# An antibody Fv against a bacterial DUF1830 domain-containing protein

Target sequence: MSLGCCSYRNDDDRMVILRCFGSDGFYLERVIFPFEVLNFVAPPEAEVEIWSHSIGSPELVATHPIRELVAPEPAELVNSN

Starting Fv, heavy and light variable domains: VH: QVQLQESGPGLVKPSETLSLTCTVSGFSVSDASLHWVRQAPGKGLEWLGVIRYGEPATYNTPFTSRLTISVDTSKNQFSLKLSSVTAADTAVYYCARRSNFVILHWGQGTLVTVSS VL: EIVLTQSPDFQSVTPKEKVTITCRASQSVSNQLHWYQQKPDQSPKLLIKHVSTLLSGIPSRFSGSGSGTDFTLTINSLEAEDAATYYCQQRRLSYYTFGQGTKLEIK

Structure prediction before any mutation:
């Protein structure tokens, strides 16, 4: 299916792991350093999970449907809600 | 130790600009997610906005035309300006910092009264 | 915009009793639902993050649960120092909202 441009900003002082699950076996996993932005592509029905990267057990800290992360322009990517 | 402290005038006249500064220690404002929250007397907490250095601020919708949050890295401070104030803007104002995925560290708060 | 509605607004409670405070979101939220305690003339204090995770130093009588739009904070055996106002708070991307608050007073 078609892939759209997406962006996620890590607003935290800790490293996180982004996991993105889509239909037809789409899967993306990336580390995002503190305060950095990940730009990526994903299908519109995908779901994103944000996990802590800590010495103990990783913890799910957020989930997002991909539509919350799609941004049509660079300036709106930074401030997307 | 992480600390935040609000400062500014306690009394502001209607129609003027409310201006507050948060002085921080134990972290750099250039490496933080920085918040303002207020609480009118006897009322609940109201989130005003957040800024990260180098990025545009995000504001609570009712305040987008009146509120400016800014960062001063040389003084390790961040600030709030709220224009055209009325009595409804009388509140305790808190600065706060996000850490460990939550708003975790808070200043002690400063009361600002809007009165003639 | 997500609105958080707490219930009740106010409750007078007897020590040692179980207290339940609810928070309902206008839309489904992820696990970014947190609980704060605020005592008179003090700054808010985080009690529970991500629905159910107690912060270090918070007594085990506090617990949180819920999913979707419905969340609860429970105090299993109320202590006198638990008299305070409690707020739920959510985050979606860079946008934050608080519930209106629930004030607990000792009988």
């Amino acid at each position: 299916m078609s892939l759209g441009c997406c962006s996620y900003r890590n607003d935290d002082d800790r490293m996180v792991i982004l996991r993105c699950f889509g239909s037809d076996g789409f899967y993306l996993e990336r580390v995002i350093f503190p305060f950095e932005v990940l730009n990526f592509v994903a299908p519109p029905e995908a779901e994103v999970e944000i996990w802590s990267h800590s010495i103990g057990s990783p913890e799910l800290v957020a989930t997002h449907p991909i539509r919350e992360l799609v941004a049509p322009e660079p300036a709106e990517l930074v401030n997307s809600n | 130790q992480v600390q935040l402290q609000e400062s500014g005038p306690g009394l502001v006249k209607p129609s003027e600009t409310l201006s507050l500064t948060c002085t921080v220690s134990g972290f750099s404002v250039s490496d933080a997610s920085l918040h303002w929250v207020r609480q009118a007397p006897g009322k609940g907490l109201e989130w005003l906005g957040v800024i990260r250095y180098g990025e545009p601020a995000t504001y609570n919708t009712p305040f987008t035309s009146r509120l400016t949050i800014s960062v001063d890295t040389s003084k390790n401070q961040f600030s709030l300006k709220l224009s055209s104030v009325t009595a409804a803007d009388t509140a305790v104002y808190y600065c706060a910092r996000r850490s460990n995925f939550v708003i975790l560290h808070w200043g002690q708060g400063t009361l600002v009264t809007v009165s003639s | 915009e997500i609105v958080l509605t707490q219930s009740p607004d106010f409750q007078s409670v007897t020590p040692k009793e179980k207290v339940t405070i609810t928070c309902r979101a206008s839309q489904s939220v992820s696990n970014q639902l947190h609980w704060y305690q605020q005592k008179p003339d003090q700054s808010p204090k985080l009690l529970i993050k991500h629905v159910s995770t107690l912060l270090s130093g918070i007594p085990s009588r506090f617990s949180g649960s819920g999913s979707g739009t419905d969340f609860t904070l429970t105090i299993n055996s109320l202590e006198a120092e638990d008299a305070a106002t409690y707020y739920c708070q959510q985050r979606r991307l860079s946008y934050y909202t608080f519930g209106q608050g629930t004030k607990l007073e000792i009988k």

The site on this DUF1830 protein includes an acidic loop, Asp11 to Asp13, flanked by Arg9 and Arg14, with Phe35 nearby. A second stretch runs from Glu59 through a strand to Glu68. The heavy chain mostly faces the first region and the light chain the second.

Binder residues carry the prefix H: or L:, and target residues have none. Numbering is sequential along each chain and follows no antibody scheme. All structures and binding changes here come from a computational model, and none is measured. Each step is compared with the reference, the best design so far.

## The heavy-chain loops

Step 1. Computationally, the binder carrying arginine in place of H:Asn100 binds less favorably than the reference. The asparagine, in CDR-H3, hydrogen bonds to Arg14 and, through its backbone, to Asp13. The variant cannot be placed reliably on the target, so repulsion from Arg14 is only a possible explanation. The asparagine stays.

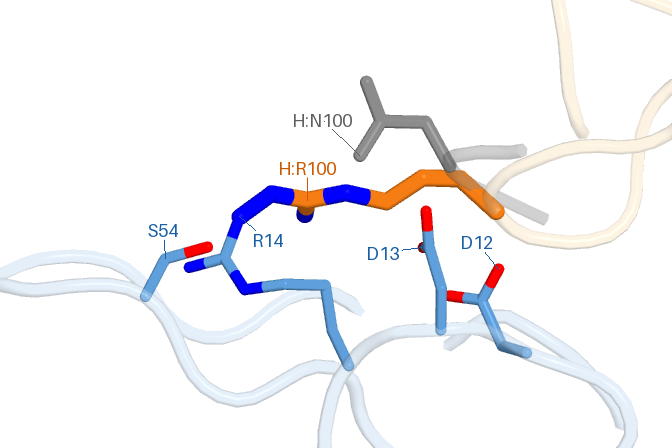
Arginine (orange) in place of H:Asn100 (gray), with target residues Asp12, Asp13, Arg14 and Ser54 in blue. Here and below, any dashes link polar atoms that lie close in one sampled model; only those that persist from model to model count as bonds in the text.

Step 2. For the binder carrying tyrosine in place of H:Ala32 and arginine in place of H:Phe101, predicted association is disfavored relative to the reference. The alanine only grazes Phe35, whereas the phenylalanine lies against Asp12, Arg14, Val16, Ser52 and Val61. Losing that packing is a plausible cost, but the variant's pose is uncertain and the swaps cannot be judged separately. Both are dropped.

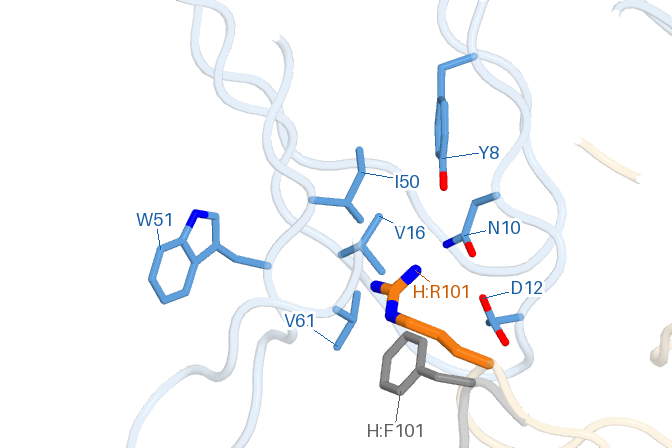
Arginine in place of H:Phe101, laid onto the earlier design's pose, near Tyr8, Asp12, Val16 and Val61.

Step 3. Alanine in place of H:Glu55 is expected to leave the stability of the complex about unchanged. The CDR-H2 glutamate forms a salt bridge with Arg9, which alanine hardly reaches. The ion pair may repay little more than the cost of taking its charges out of water. The reference keeps the glutamate.

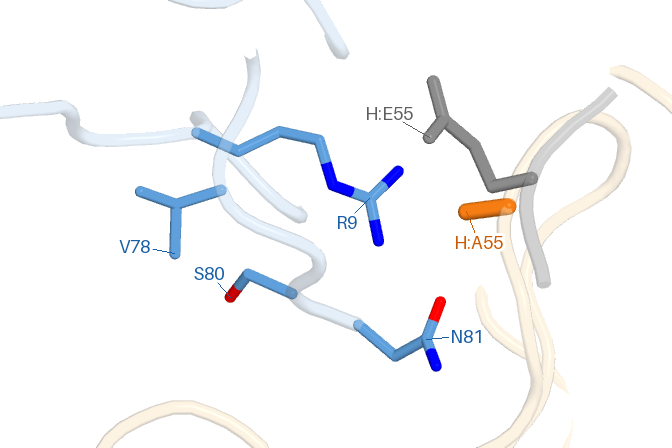
Alanine in place of H:Glu55, with Arg9, Val78, Ser80 and Asn81.

## The Leu60 to Ala62 stretch and the acidic loop

Step 4. With isoleucine in place of L:Asn31, the binder is predicted to hold the target more firmly. The CDR-L1 asparagine hydrogen bonds to the Leu60 backbone and touches Val61. Isoleucine gives up the bond and lies across Leu60, Val61 and Ala62, a nonpolar run that probably suits a branched hydrocarbon side chain. This variant becomes the reference.

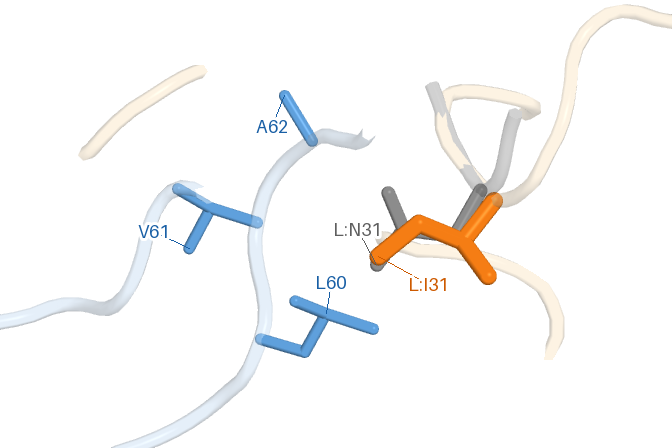
Isoleucine in place of L:Asn31, beside Leu60, Val61 and Ala62.

Step 5. Arginine in place of H:Asn100, now on the new reference, is a predicted loss for binding. Both residues rest against Arg14 and make a backbone hydrogen bond to Asp13, but arginine brings its positive charge close to that of Arg14, which suggests repulsion. Elsewhere, H:Arg52 loses its bond to the Phe35 backbone and L:Ser94 gains one to Asp11. The swap is discarded.

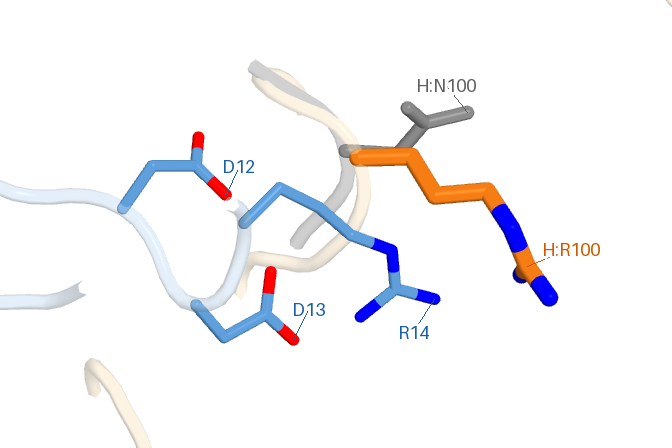
Arginine in place of H:Asn100, beside Asp12, Asp13 and Arg14.

Step 6. Computationally, the binder carrying asparagine in place of H:Arg98 binds far less favorably than the reference. The arginine forms a salt bridge with Asp12, while the shorter, neutral asparagine only skims the three aspartates. New hydrogen bonds appear elsewhere, but H:Ser99 and H:Asn100 lose theirs to Asp13, and H:Phe101 comes off Arg14. The positive charge seems to help seat all of CDR-H3, and arginine stays.

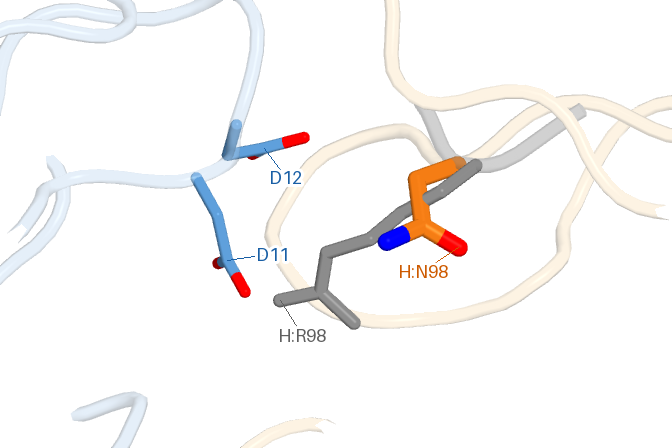
Asparagine in place of H:Arg98, with Asp11 and Asp12.

Step 7. For the binder carrying phenylalanine in place of L:Arg91, modelled association is on par with the reference. The CDR-L3 salt bridge to Asp11 disappears, and the ring finds no lasting contact. Other changes may compensate: H:Arg98 settles against Asp11, the H:Asn100 backbone bonds to Asp12, and L:Arg92 bonds to the Thr63 backbone. The swap is not carried forward.

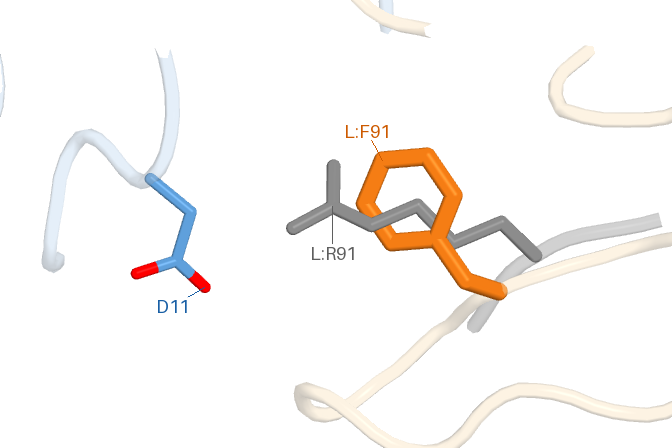
Phenylalanine in place of L:Arg91, with Asp11.

## CDR-L1, CDR-H3 and CDR-H2

Step 8. Arginine in place of L:Ser30 is expected to strengthen the complex. In the reference, serine offers just a hydrogen bond to Thr63. Arginine also makes that bond, reaches Glu47 for a salt bridge and lies against Pro65. Its length and charge apparently outweigh contacts lost elsewhere, at Phe35, Arg9 and His64. The swap joins the reference.

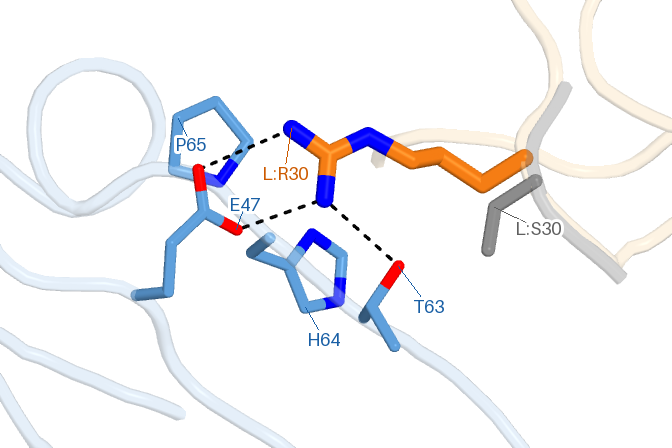
Arginine in place of L:Ser30, among Glu47, Thr63, His64 and Pro65.

Step 9. With threonine in place of H:Ser99, the modelled binder holds the target more firmly. Either residue hydrogen bonds to Asp13, and the contacts do not explain the gain: H:Arg98 even loses a bond to the Asp11 backbone, and H:Arg97 comes near the like charge of Arg14. The branched side chain might steady the loop. Threonine is carried forward.

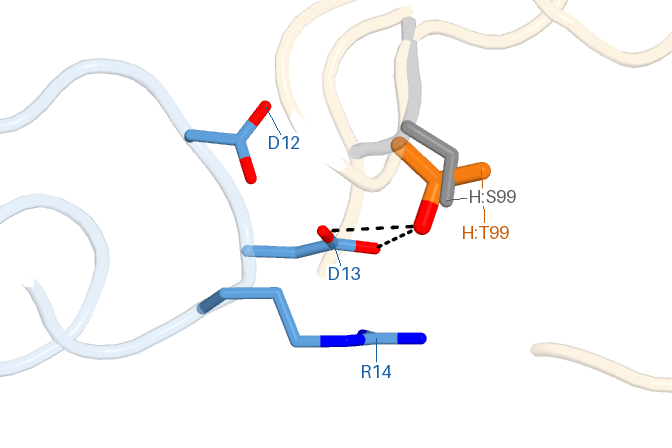
Threonine in place of H:Ser99, with Asp12, Asp13 and Arg14.

Step 10. Valine in place of H:Arg52, together with glutamate in place of L:Gln32, is a computed gain for binding. Valine preserves the packing against Phe35 and removes a positive charge from beside Arg9, while glutamate rests on Ala62 as glutamine does. L:Leu93 also regains His64, and H:Arg97 no longer crowds Arg14. Reduced repulsion is a reasonable reading, though neither swap can be credited alone. Both enter the reference.

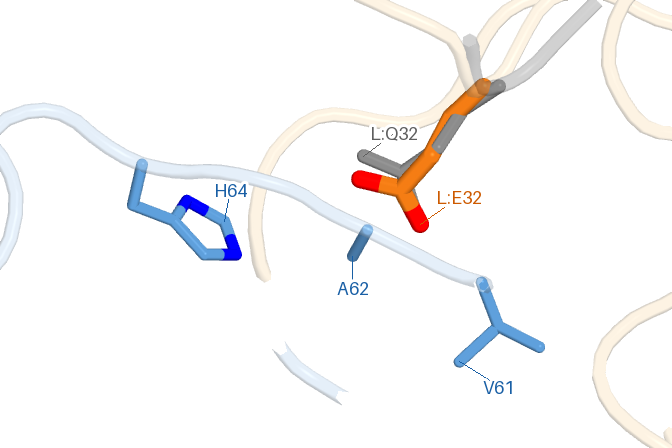
Glutamate in place of L:Gln32, with Val61, Ala62 and His64.

## In and around the acidic loop

Step 11. Computationally, the binder carrying leucine in place of H:Phe101 and histidine in place of L:Arg30 binds far less favorably than the reference. Leucine retains the contacts with Asp12 and Val61 but not those with Arg14, Val16 and Ser52. Histidine loses the Glu47 salt bridge and the Thr63 hydrogen bond, and only brushes Pro65. Two parts of the interface thin out at once, so the share of each is unknown. Neither swap is kept.

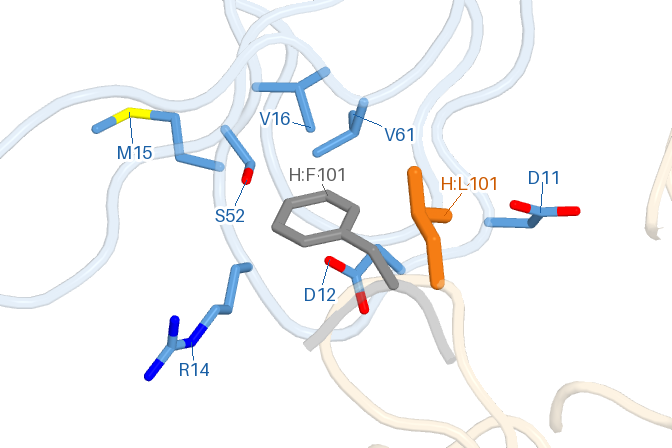
Leucine in place of H:Phe101, with Asp12, Arg14, Val16, Ser52 and Val61.

Step 12. For the binder carrying aspartate in place of H:Ser33, predicted association is disfavored relative to the reference. Either residue at this CDR-H1 position makes only marginal contact with Asp11 and Phe35. A carboxylate near Asp11 may be unwelcome, and L:Arg92 loses its bond to the Thr63 backbone, but the direct contacts show no clear cause. Serine stays.

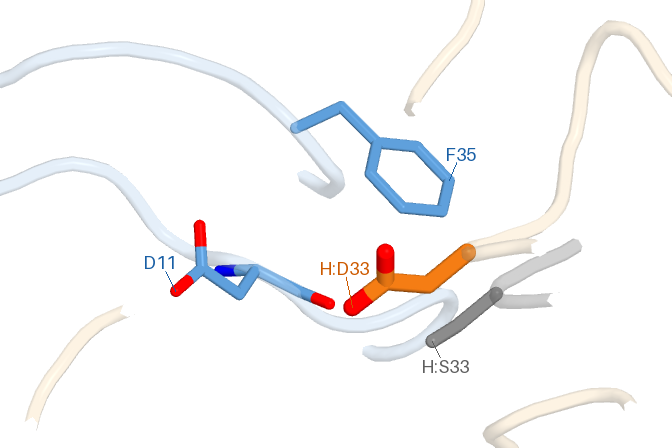
Aspartate in place of H:Ser33, with Asp11 and Phe35.

Step 13. Lysine in place of H:Phe101 is expected to weaken the complex. Lysine adds a hydrogen bond to Tyr8 and a salt bridge with Asp11, and it still touches Asp12 and Val61. However, the ring's packing against Arg14, Val16 and Ser52 is gone, as is the salt bridge from H:Arg98 to Asp12. New polar bonds appear to be a poor trade for a broad aromatic surface here, and phenylalanine remains.

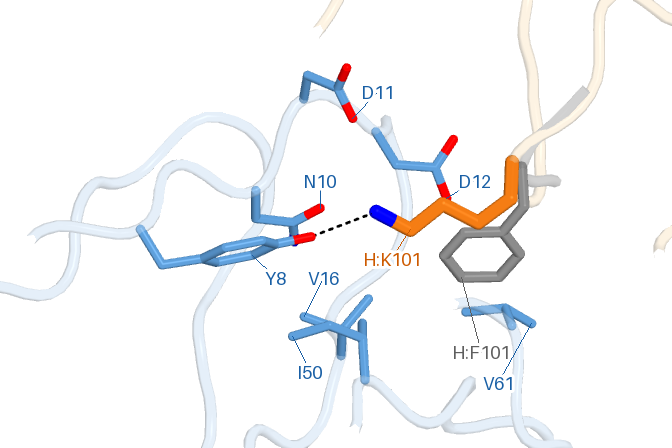
Lysine in place of H:Phe101, with Tyr8, Asp11, Asp12, Val16 and Val61.

Step 14. With aspartate in place of H:Glu55, the binder is predicted to hold the target about as firmly. The shorter acid keeps both the packing and the salt bridge with Arg9. Since alanine is also tolerated in step 3, this position seems to contribute little. The reference is unchanged.

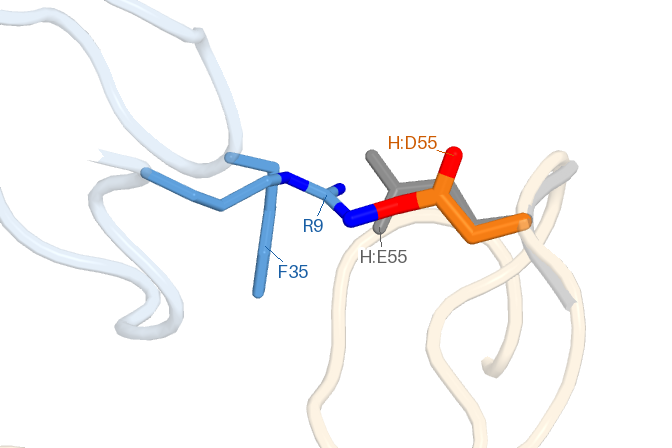
Aspartate in place of H:Glu55, with Arg9 and Phe35.

Step 15. Arginine in place of H:Ser33 is a large predicted loss for binding. Where serine scarcely meets the target, arginine presses against Asp11 and bonds to its backbone. L:Lys49 gains a salt bridge with Glu59, but H:Phe101 leaves Arg14 and L:Leu93 leaves His64, so the added bulk may shift how the Fv sits. With both charges faring poorly, the position probably suits a small, neutral residue. Serine is retained.

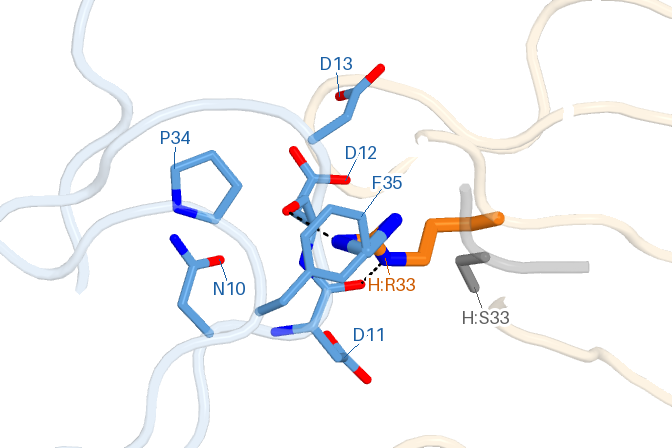
Arginine in place of H:Ser33, near Asp11, Asp12, Asp13 and Phe35.

Step 16. Computationally, the binder carrying lysine in place of H:Arg98 binds comparably to the reference. Like the arginine in the current reference, lysine bonds to the Asp11 backbone and pairs with Asp12, and it adds a salt bridge to Asp11. Set beside the asparagine of step 6, this suggests that either long, positive side chain will serve. The reference keeps arginine.

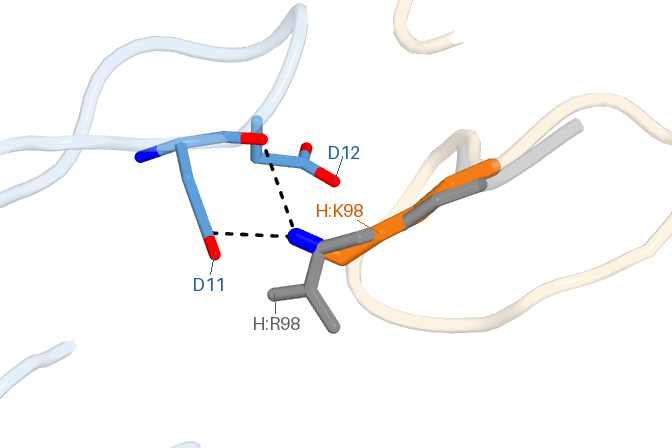
Lysine in place of H:Arg98, with Asp11 and Asp12.

## CDR-L1 and the contacts at Asp13 and Phe35

Step 17. For the binder carrying serine in place of H:Thr99 and asparagine in place of L:Ile31, computed association is on par with the reference. Serine keeps the bond to Asp13, and asparagine trades the packing along Leu60 to Ala62 for a bond to the Leu60 backbone. Undoing steps 4 and 9 thus has no clear cost, which the contacts do not explain; those gains may depend on the surrounding residues. Threonine and isoleucine stay.

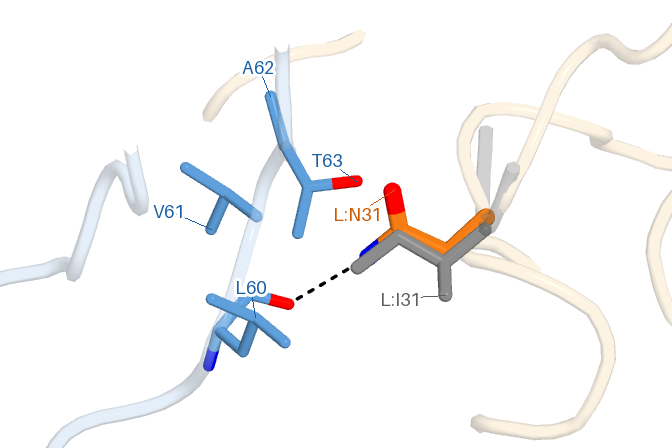
Asparagine in place of L:Ile31, with Leu60, Val61, Ala62 and Thr63.

Step 18. Arginine in place of H:Val52, along with serine in place of L:Arg30, is expected to weaken the complex. Both residues at H:52 lie against Phe35. At L:30, serine keeps the Thr63 bond but loses Glu47 and Pro65. That loss fits step 8, although this pair does not isolate either swap. Neither is adopted.

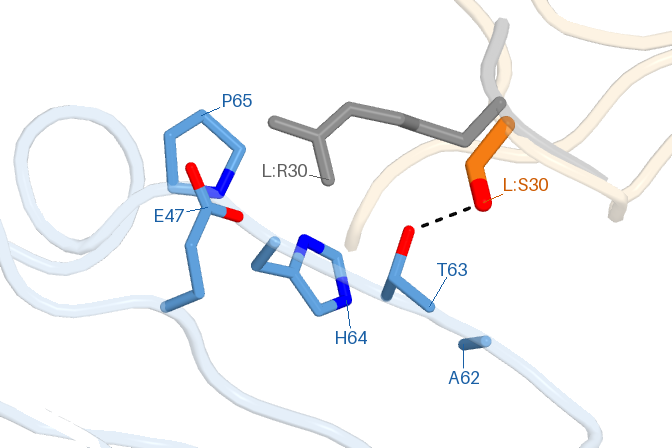
Serine in place of L:Arg30, with Glu47, Thr63, His64 and Pro65.

## The whole interface

The best design overall is the reference from step 10: VH: QVQLQESGPGLVKPSETLSLTCTVSGFSVSDASLHWVRQAPGKGLEWLGVIVYGEPATYNTPFTSRLTISVDTSKNQFSLKLSSVTAADTAVYYCARRTNFVILHWGQGTLVTVSS VL: EIVLTQSPDFQSVTPKEKVTITCRASQSVRIELHWYQQKPDQSPKLLIKHVSTLLSGIPSRFSGSGSGTDFTLTINSLEAEDAATYYCQQRRLSYYTFGQGTKLEIK

It differs from the start by H:Val52, H:Thr99, L:Arg30, L:Ile31 and L:Glu32. It is predicted to bind far better than the starting Fv, and its interface is modelled with confidence.

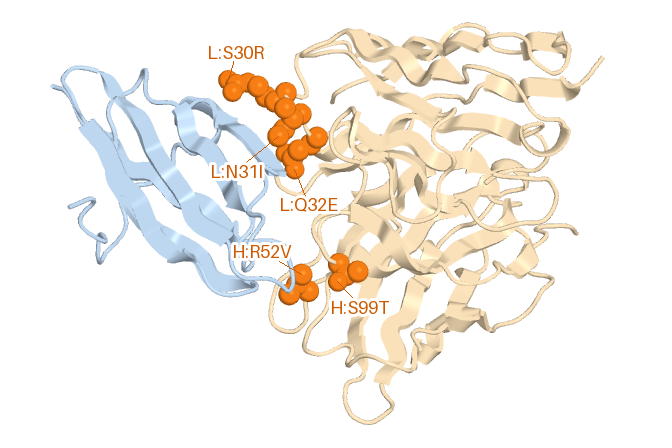
The final complex, with the target in pale blue, the binder in pale orange and the side chains that differ from the start as orange spheres.

At the acidic loop, the predictions favor a CDR-H3 with a long, positive side chain at H:98, either arginine or lysine, and phenylalanine at H:101 to span Arg14, Val16, Ser52 and Val61. H:Arg97 and a hydroxyl at H:99 complete the modelled contacts with Asp13. On the light chain, they favor arginine at L:30, reaching Glu47, Thr63 and Pro65. Valine at H:52 and glutamate at L:32 are supported as a pair, while the preferences for isoleucine at L:31 and threonine at H:99 are less certain. The salt bridges from H:55 and L:91 each appear dispensable.

The acidic loop does not make positive charge useful everywhere. The predictions argue against arginine at H:100 beside Arg14, against trading the H:101 ring for a charged side chain, and against a short, neutral residue at H:98. At H:33, they favor staying small and uncharged.